Nanobody design against a PilT protein domain protein

The target, a PilT protein domain protein from Spirochaetia: MKRILIDTNIILDYLMNRDPFFENSKKIIDLCVNNIIECYIAAHTITNLFYILRKYYSYSERKEIILELYKIFTIIPIDDKKINLVLIDKDCKDIEDGLQIECAKEYDLDYIVTRNTSDFFNSKIKAIEHNIFITLIE

The starting nanobody, numbered sequentially along its chain: QVQLQESGGGLVQAGGSLRLSCKASGIFVSLTDMTWYRQAPGKERELVALITRGGDIETVDSVKGRFTISRDNVQNTVYLEMNNLKPEDTAVYYCNARSKYLRIDYWGQGTQVTVSS

Here is the predicted structure of the unmutated complex.
């Protein structure tokens, strides 16, 4: 059973029906729900989703959305060690992507599943596009 | 983990009655839209009865007046009371919970109902 970190954008693409990524994002989420794969998200994905979704959902609705995610995903905590590793890494171009990488490393996950692997350049945990990952599992 | 466990199926004579149960864990039936589906051999899965988180009930015409969906929030269980059963009601019956925002469908394993003539 593959153990994967789900990039924040996969969840957003699904929730917001963002073409052309929606269908592959749905397939990834369906694999998680059916326990075909073990699915993880970094804890800061929660706060990012809460902020981004404020345009579309009330405070109480966003809490309910996050509680639904909690039933599907295992959340990897963010601690000062991971933050420090990201901040001192000269190759890190985006702190949020860097924190996802460090979460995937801590749990020794198989992949980071994303729509754009260039965002995870230099990750020791391999980044894979959702469409390619789906063919690997099939 | 969300789990749905159906029970109460079996063999029954036409005109008889059964009560199906769907015990939920990892999710509250009071906060979720709960649906019974059925699937006869060679047929597509079809909706039978729905109870929304708000308590609204919908039942398909073919079973109206014969089947009743209800829930027990204390036992975290949804029921399907089936009366005046007909051979065409023979199917595997599935419990479904559908999350409101992510639109995730959680399915049980199903329970067989067989109605003999």
């Amino acid at each position: 059973m593959k153990r994967i970190l789900i990039d924040t954008n996969i969840i957003l693409d699904y929730l917001m029906n963002r073409d052309p990524f929606f269908e592959n994002s749905k397939k990834i989420i369906d694999l998680c729900v059916n326990n075909i794969i073990e699915c993880y998200i970094a804890a800061h994905t929660i706060t990012n989703l809460f902020y981004i979704l404020r345009k579309y959902y009330s405070y109480s609705e966003r809490k309910e959305i996050i509680l639904e995610l909690y039933k599907i995903f295992t959340i990897i905590p963010i601690d000062d060690k991971k933050i420090n590793l990201v901040l001192i890494d000269k190759d890190c171009k985006d702190i949020e992507d860097g924190l996802q990488i460090e979460c995937a490393k801590e749990y020794d996950l198989d992949y980071i599943v994303t729509r754009n692997t260039s965002d995870f350049f230099n990750s020791k945990i391999k980044a894979i596009e959702h469409n390619i990952f789906i063919t690997l599992i099939e | 983990q969300v789990q749905l466990q159906e029970s109460g199926g079996g063999l029954v004579q036409a005109g008889g009655s059964l009560r199906l149960s769907c015990k939920a864990s990892g999710i509250f039936v009071s906060l979720t839209d709960m649906t019974w589906y059925r699937q006869a051999p060679g047929k597509e899965r079809e909706l039978v009865a729905l109870i929304t988180r708000g308590g609204d009930i919908e039942t398909v015409d073919s079973v109206k007046g014969r089947f009743t969906i209800s829930r027990d929030n204390v036992q975290n269980t949804v029921y399907l009371e089936m009366n005046n059963l007909k051979p065409e009601d023979t199917a595997v019956y599935y419990c479904n919970a559908r999350s409101k925002y992510l639109r995730i469908d959680y399915w049980g394993q199903g329970t067989q109902v067989t109605v003999s003539s």

Nothing here is measured by experiment; all structures and effects on binding are computational predictions.

1. Problem: The binder's Y101, in CDR3, lies against the target's Y57, E61, E64, I65 and E68, and its backbone hydrogen-bonds to E68. Suppose we introduce Y101L. What happens to predicted binding? Solution: It decreases, and the starting design remains the current lead. The variant has no reliable placement on the target, so its contacts are unknown. Leucine is hydrophobic, but it probably cannot cover the stretch of surface that tyrosine's broad ring and hydroxyl reach.

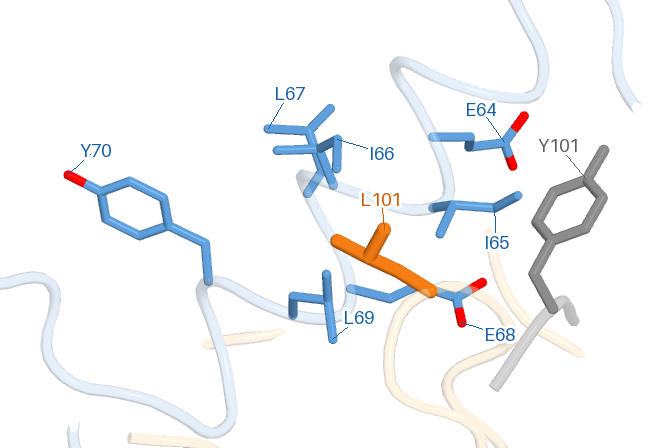
Y101L laid onto the earlier design's pose, with the old side chain in gray, the new one in orange and target residues, including E64, I65 and E68, in blue. Only one of the repeated predictions is pictured each time, with dashes for its possible hydrogen bonds; the description keeps to bonds found in a majority of the models.

2. Problem: The binder's D105, also in CDR3, only grazes the target's V33. Does D105Y make this a better binder in the predictions? Solution: No, a worse one, and D105 stays. The variant cannot be positioned with confidence. The loss of such a faint contact hardly explains this, though a bulky ring may disturb the shape of the loop.

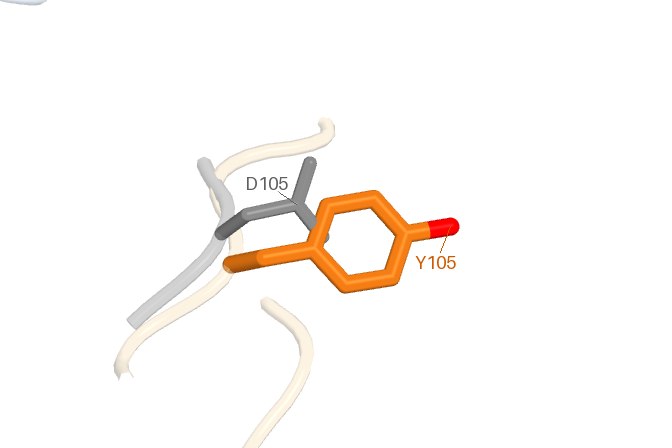
D105Y, with no target residue close enough to be drawn.

3. Problem: In the binder's CDR3, S99 rests against the target's E68 and hydrogen-bonds to it, R103 brushes the target's Y14, L15, N17 and F22, and I104 sits against its V33 and I72. Would you keep the S99T+R103G+I104V variant or drop it? Solution: Either way; predicted binding hardly shifts, so the current lead stands. T99 and V104 reproduce the old contacts, while G103 just skims the target's Y14. Threonine retains a hydroxyl and valine a branched hydrophobic shape, and the arginine's glancing contacts seem to contribute little.

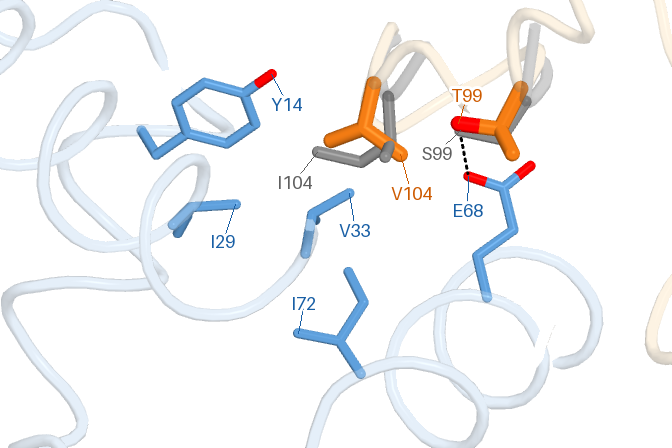
I104V and S99T, with the target's Y14, I29, V33, E68 and I72.

4. Problem: The target surface under the binder's Y101 includes the acidic E61, E64 and E68 as well as Y57 and I65. Would the Y101R variant be a stronger or a weaker candidate for binding the target? Solution: Weaker, the prediction suggests, so tyrosine stays. No dependable binding arrangement emerges. A positive charge looks attractive among glutamates, but with both arginine and leucine falling short, the site probably favors a flat, rigid ring over charge or hydrophobicity alone.

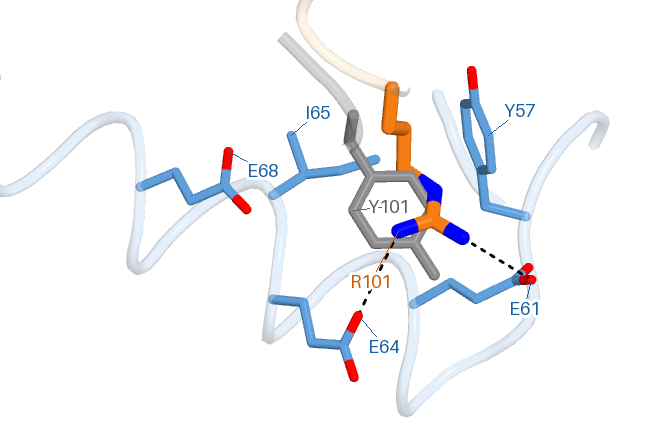
Y101R, with the target's Y57, E61, E64, I65 and E68.

5. Problem: Next to the binder's Y101, with its broad contact from Y57 to E68 on the target, L102 nestles against the target's Y14, L15, E68 and L69 and makes backbone hydrogen bonds to Y14 and E68. The binder's D105 grazes the target's V33. True or false: Y101N+L102V+D105F weakens predicted binding. Solution: True, it becomes weaker, and none of these is kept. The variant's position on the target is uncertain. Losing the ring at 101, shortening 102 and adding a ring at 105 could each hurt, and this step cannot separate them.

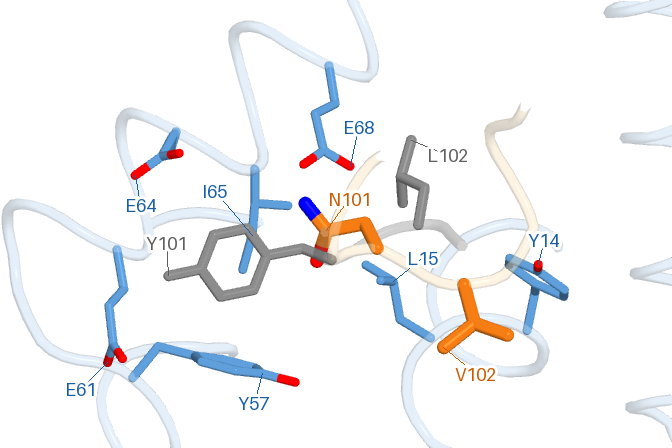
Y101N and L102V laid onto the earlier design's pose, with the target's Y14, L15, Y57, E61, E64, I65 and E68.

6. Problem: The binder's K100, in CDR3, meets the target through a backbone hydrogen bond to E68. Would K100Y strengthen how the binder grips the target? Solution: Yes, it strengthens predicted binding, and this variant becomes the current lead. Y100 makes the same backbone bond and adds no steady contact, so the contacts do not explain the gain. The lysine had no salt bridge to lose, and a less flexible side chain may help hold the loop in shape.

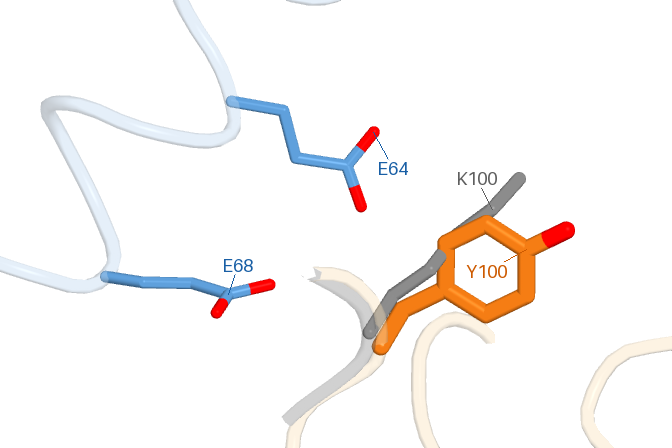
K100Y, with the target's E64 and E68.

7. Problem: The backbones of the binder's Y100 and Y101 both bond to the target's E68, the Y101 ring covers the neighboring surface, and the binder's Y106, in CDR3, leans on the target's V33. Suppose we introduce Y100F+Y101G+Y106N. What happens to predicted binding? Solution: It decreases sharply, and the current lead is unchanged. The variant finds no trustworthy position on the target. Glycine removes the side chain at 101 and loosens the backbone, a likely cause given the earlier steps, although the other replacements may share the blame.

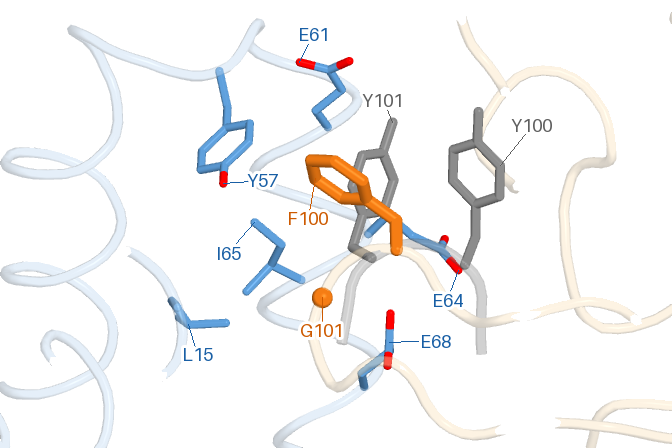
Y101G and Y100F, with the target's L15, Y57, E61, E64, I65 and E68.

8. Problem: The binder's L31, in CDR1, lightly touches the target's E64; its T52, in CDR2, has no lasting target contact; and its I104 lies against the target's V33 and I72. Does L31M+T52S+I104V make this a better binder? Solution: Yes, it is predicted to, and all three replacements join the current lead. M31 now settles against the target's E64, S52 stays clear of the target, and V104 retains the isoleucine's partners. Methionine's longer, flexible chain may fit along the glutamate more easily, but no replacement here is tested alone, so the credit belongs to the set.

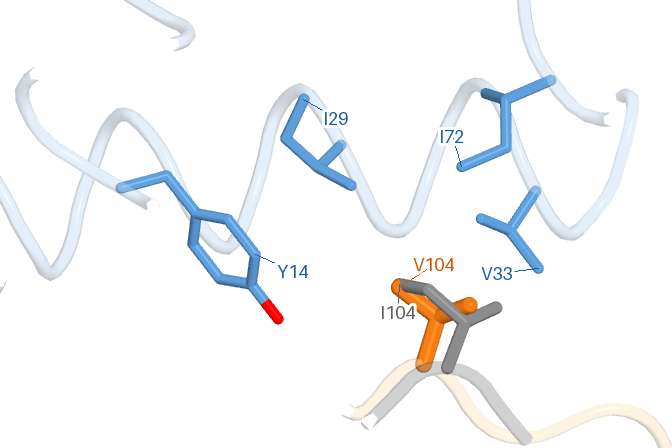
I104V, with the target's Y14, I29, V33 and I72.

9. Problem: The binder's S99 both touches and hydrogen-bonds to the target's E68. Would you keep the S99T variant or drop it? Solution: Either way; computed binding is about the same, and serine stays. T99 still rests against E68, but the hydrogen bond it kept in step 3 is absent this time. That bond therefore seems dispensable, perhaps because the backbone of the binder's residues 100 to 102 also holds this glutamate.

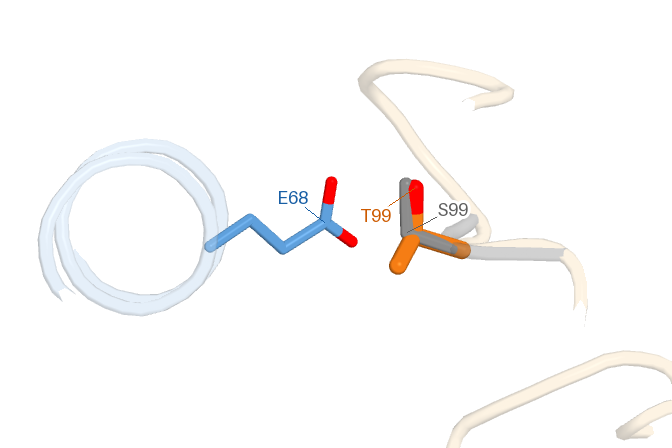
S99T, with the target's E68.

10. Problem: The binder's Y101 spans the target's Y57, E61, E64, I65 and E68, while its R103 skims the target's Y14 and its Y106 meets the target's V33. Would the Y101L+R103Y+Y106W variant be a stronger or a weaker candidate? Solution: Far weaker, by the prediction, and it is set aside. Its placement is too uncertain to give contacts. Y101L lowers predicted binding by itself in step 1, and larger aromatic surfaces at 103 and 106 do not rescue it; whether they add harm is unresolved.

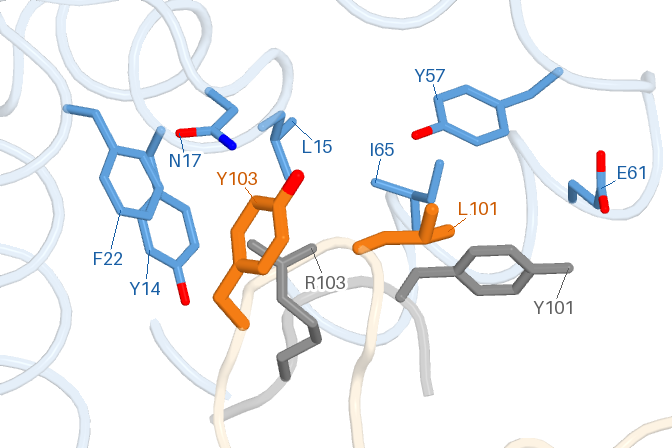
Y101L and R103Y, with the target's Y14, L15, N17, F22, Y57, E61 and I65.

11. Problem: The binder's E58, in CDR2, makes no sustained contact with the target. True or false: E58K weakens predicted binding. Solution: False; it barely shifts, and E58 is retained. K58 does not engage the target either. Even a charge reversal seems to matter little here, presumably because the side chain is too distant from the target's glutamates.

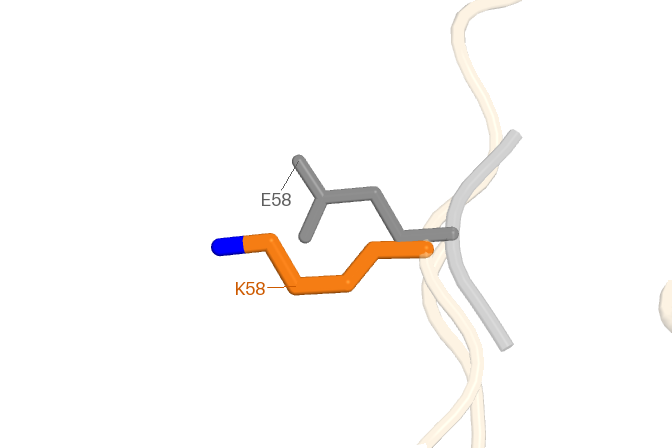
E58K, with no target residue near enough to show.

12. Problem: In the current lead, the binder's G26, in CDR1, forms a backbone hydrogen bond to the target's K71. Would G26R strengthen the binder's grip? Solution: No, predicted binding stays roughly where it was, so glycine remains. R26 loses the bond and only brushes K71. An arginine is a poor partner for a lysine, and the small effect suggests that the original bond carries little weight.

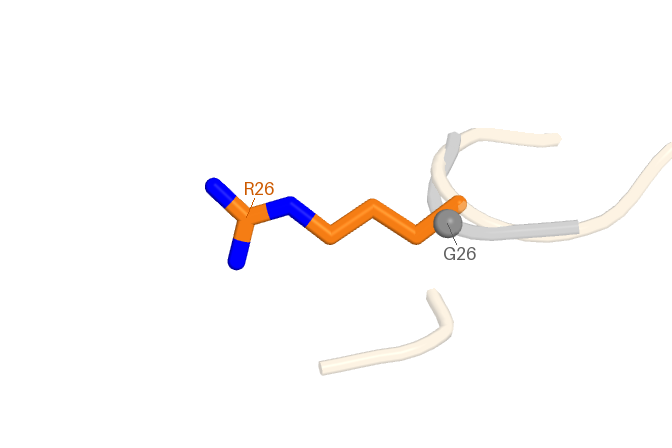
G26R, with no target residue close enough to be drawn.

13. Problem: The binder's F28, in CDR1, has no steady partner on the target. Suppose we introduce F28E. What happens to predicted binding? Solution: It increases, and E28 is carried into the current lead. The glutamate has no steady partner either, so direct contacts cannot account for the result. Exchanging an unused hydrophobic ring for a charged group may favor a suitable CDR1 shape, but that is conjecture.

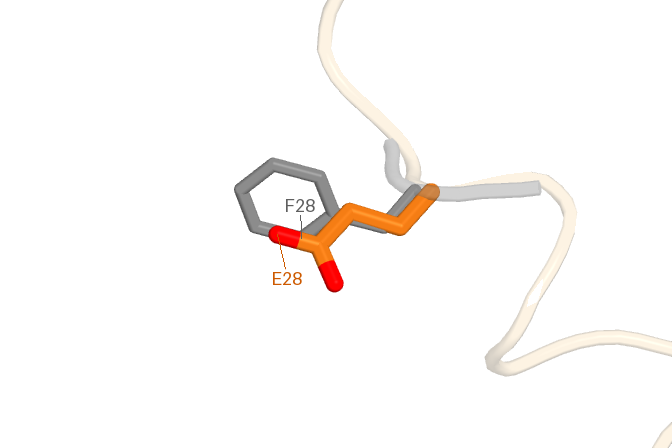
F28E, with no target residue near enough to show.

14. Problem: In the current lead, the binder's I27, in CDR1, makes only faint contact with the target's K71. Does I27Y make this a better binder? Solution: No, it is predicted to be little different, and the replacement is not adopted at this step. Y27 lies more fully against K71, as an aromatic ring can along a lysine's chain, but the binder's S99 no longer presses against the target's E68. The gain and the loss may cancel.

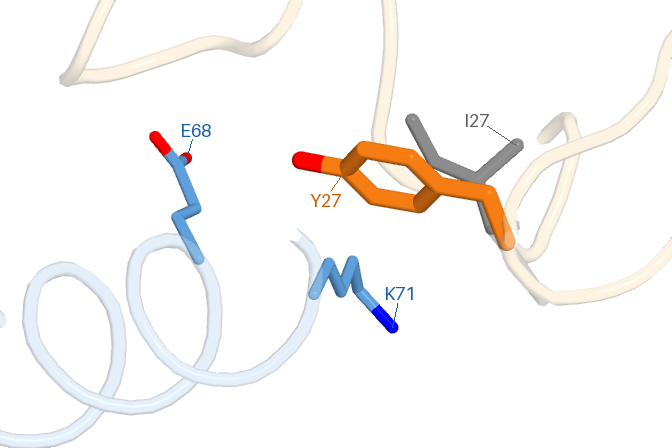
I27Y, with the target's E68 and K71.

15. Problem: The binder's T32, in CDR1, has no lasting contact with the target. Would you keep the T32V variant or drop it? Solution: Either way; predicted binding hardly moves, and the current lead stands. V32 also stays out of contact. Valine has nearly the shape of threonine, with a methyl in place of the hydroxyl, so the loop probably changes little.

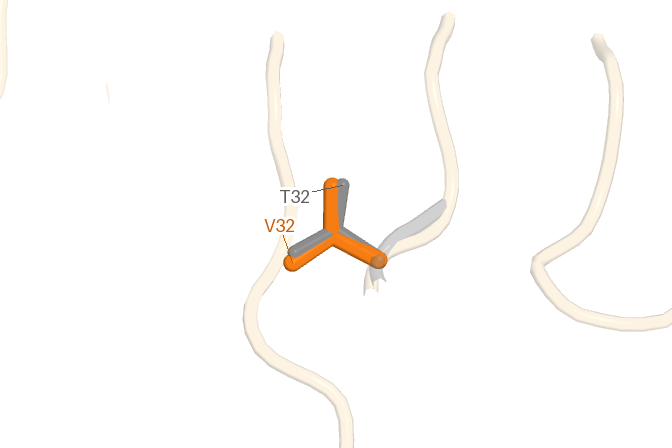
T32V, with no target residue close enough to be drawn.

16. Problem: The binder's I27 grazes the target's K71, its T32 has no steady target contact, and its R103 skims the target's Y14. Would the I27Y+T32V+R103K variant be a stronger or a weaker candidate? Solution: Stronger, the prediction suggests, and it becomes the current lead. Y27 lies against the target's K71, V32 remains out of contact, and K103 touches the target's Y14 only lightly. I27Y and T32V each change little alone, so the gain may come from R103K or from the replacements acting together. R103K is not tested separately, and the contacts do not settle the question.

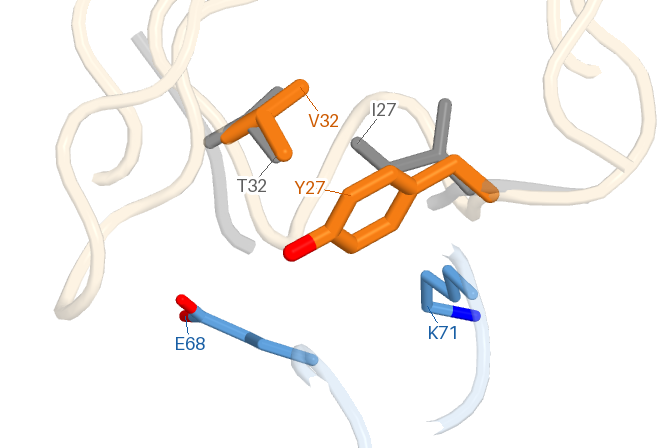
I27Y and T32V, with the target's E68 and K71.

17. Problem: The binder's D105 still just brushes the target's V33. True or false: D105Q weakens predicted binding. Solution: False; it barely shifts, and D105 stays. Q105 makes glancing contact with the target's V33 and N34. Set beside step 2, this suggests that the position does not need a negative charge and tolerates a polar chain better than a bulky ring.

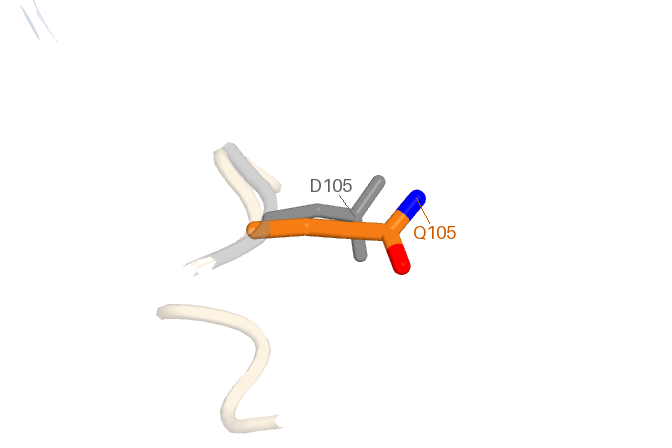
D105Q, with no target residue near enough to show.

The best design overall is the one from step 16, carrying I27Y+F28E+L31M+T32V+T52S+K100Y+R103K+I104V. Its predicted binding is far better than that of the starting design, and its modelled interface is moderately confident.

Its sequence: QVQLQESGGGLVQAGGSLRLSCKASGYEVSMVDMTWYRQAPGKERELVALISRGGDIETVDSVKGRFTISRDNVQNTVYLEMNNLKPEDTAVYYCNARSYYLKVDYWGQGTQVTVSS

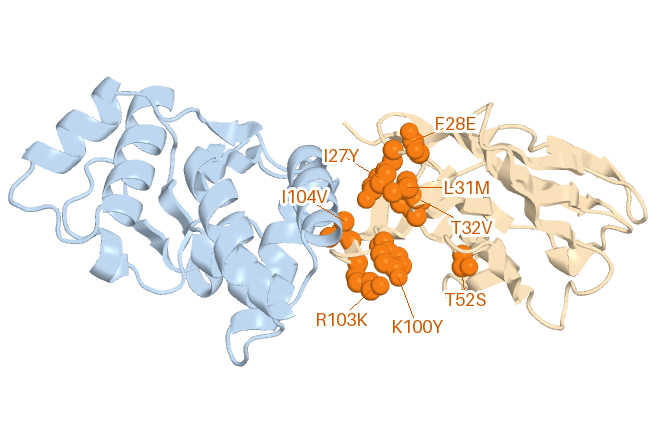
The whole final complex, with the target in pale blue, the binder in pale orange and the side chains that differ from the start as orange spheres.

The predictions favor a binder that centers CDR3 on the target helix bearing E64, I65 and E68. The binder's S99 and the backbone of its residues 100 to 102 hydrogen-bond to that E68. The clearest preference is for tyrosine at binder position 101, spread across the target's Y57, E61, E64, I65 and E68. Beside it, leucine at 102 reaches the target's Y14, L15 and L69, though its importance is not tested alone. Tyrosine is favored over lysine at 100, and a branched hydrophobic residue at 104 joins tyrosine at 106 against the target's V33.

At the edges, the binder's R53 forms a salt bridge with the target's E64, while its V2, G26 and Y27 gather around the target's K71. Glutamate is favored over phenylalanine at binder position 28, despite having no steady contact, and the remaining adopted replacements are supported only as sets. The predictions argue against giving up the tyrosine at 101, even for a positive charge among the glutamates, and against a bulky aromatic residue at 105.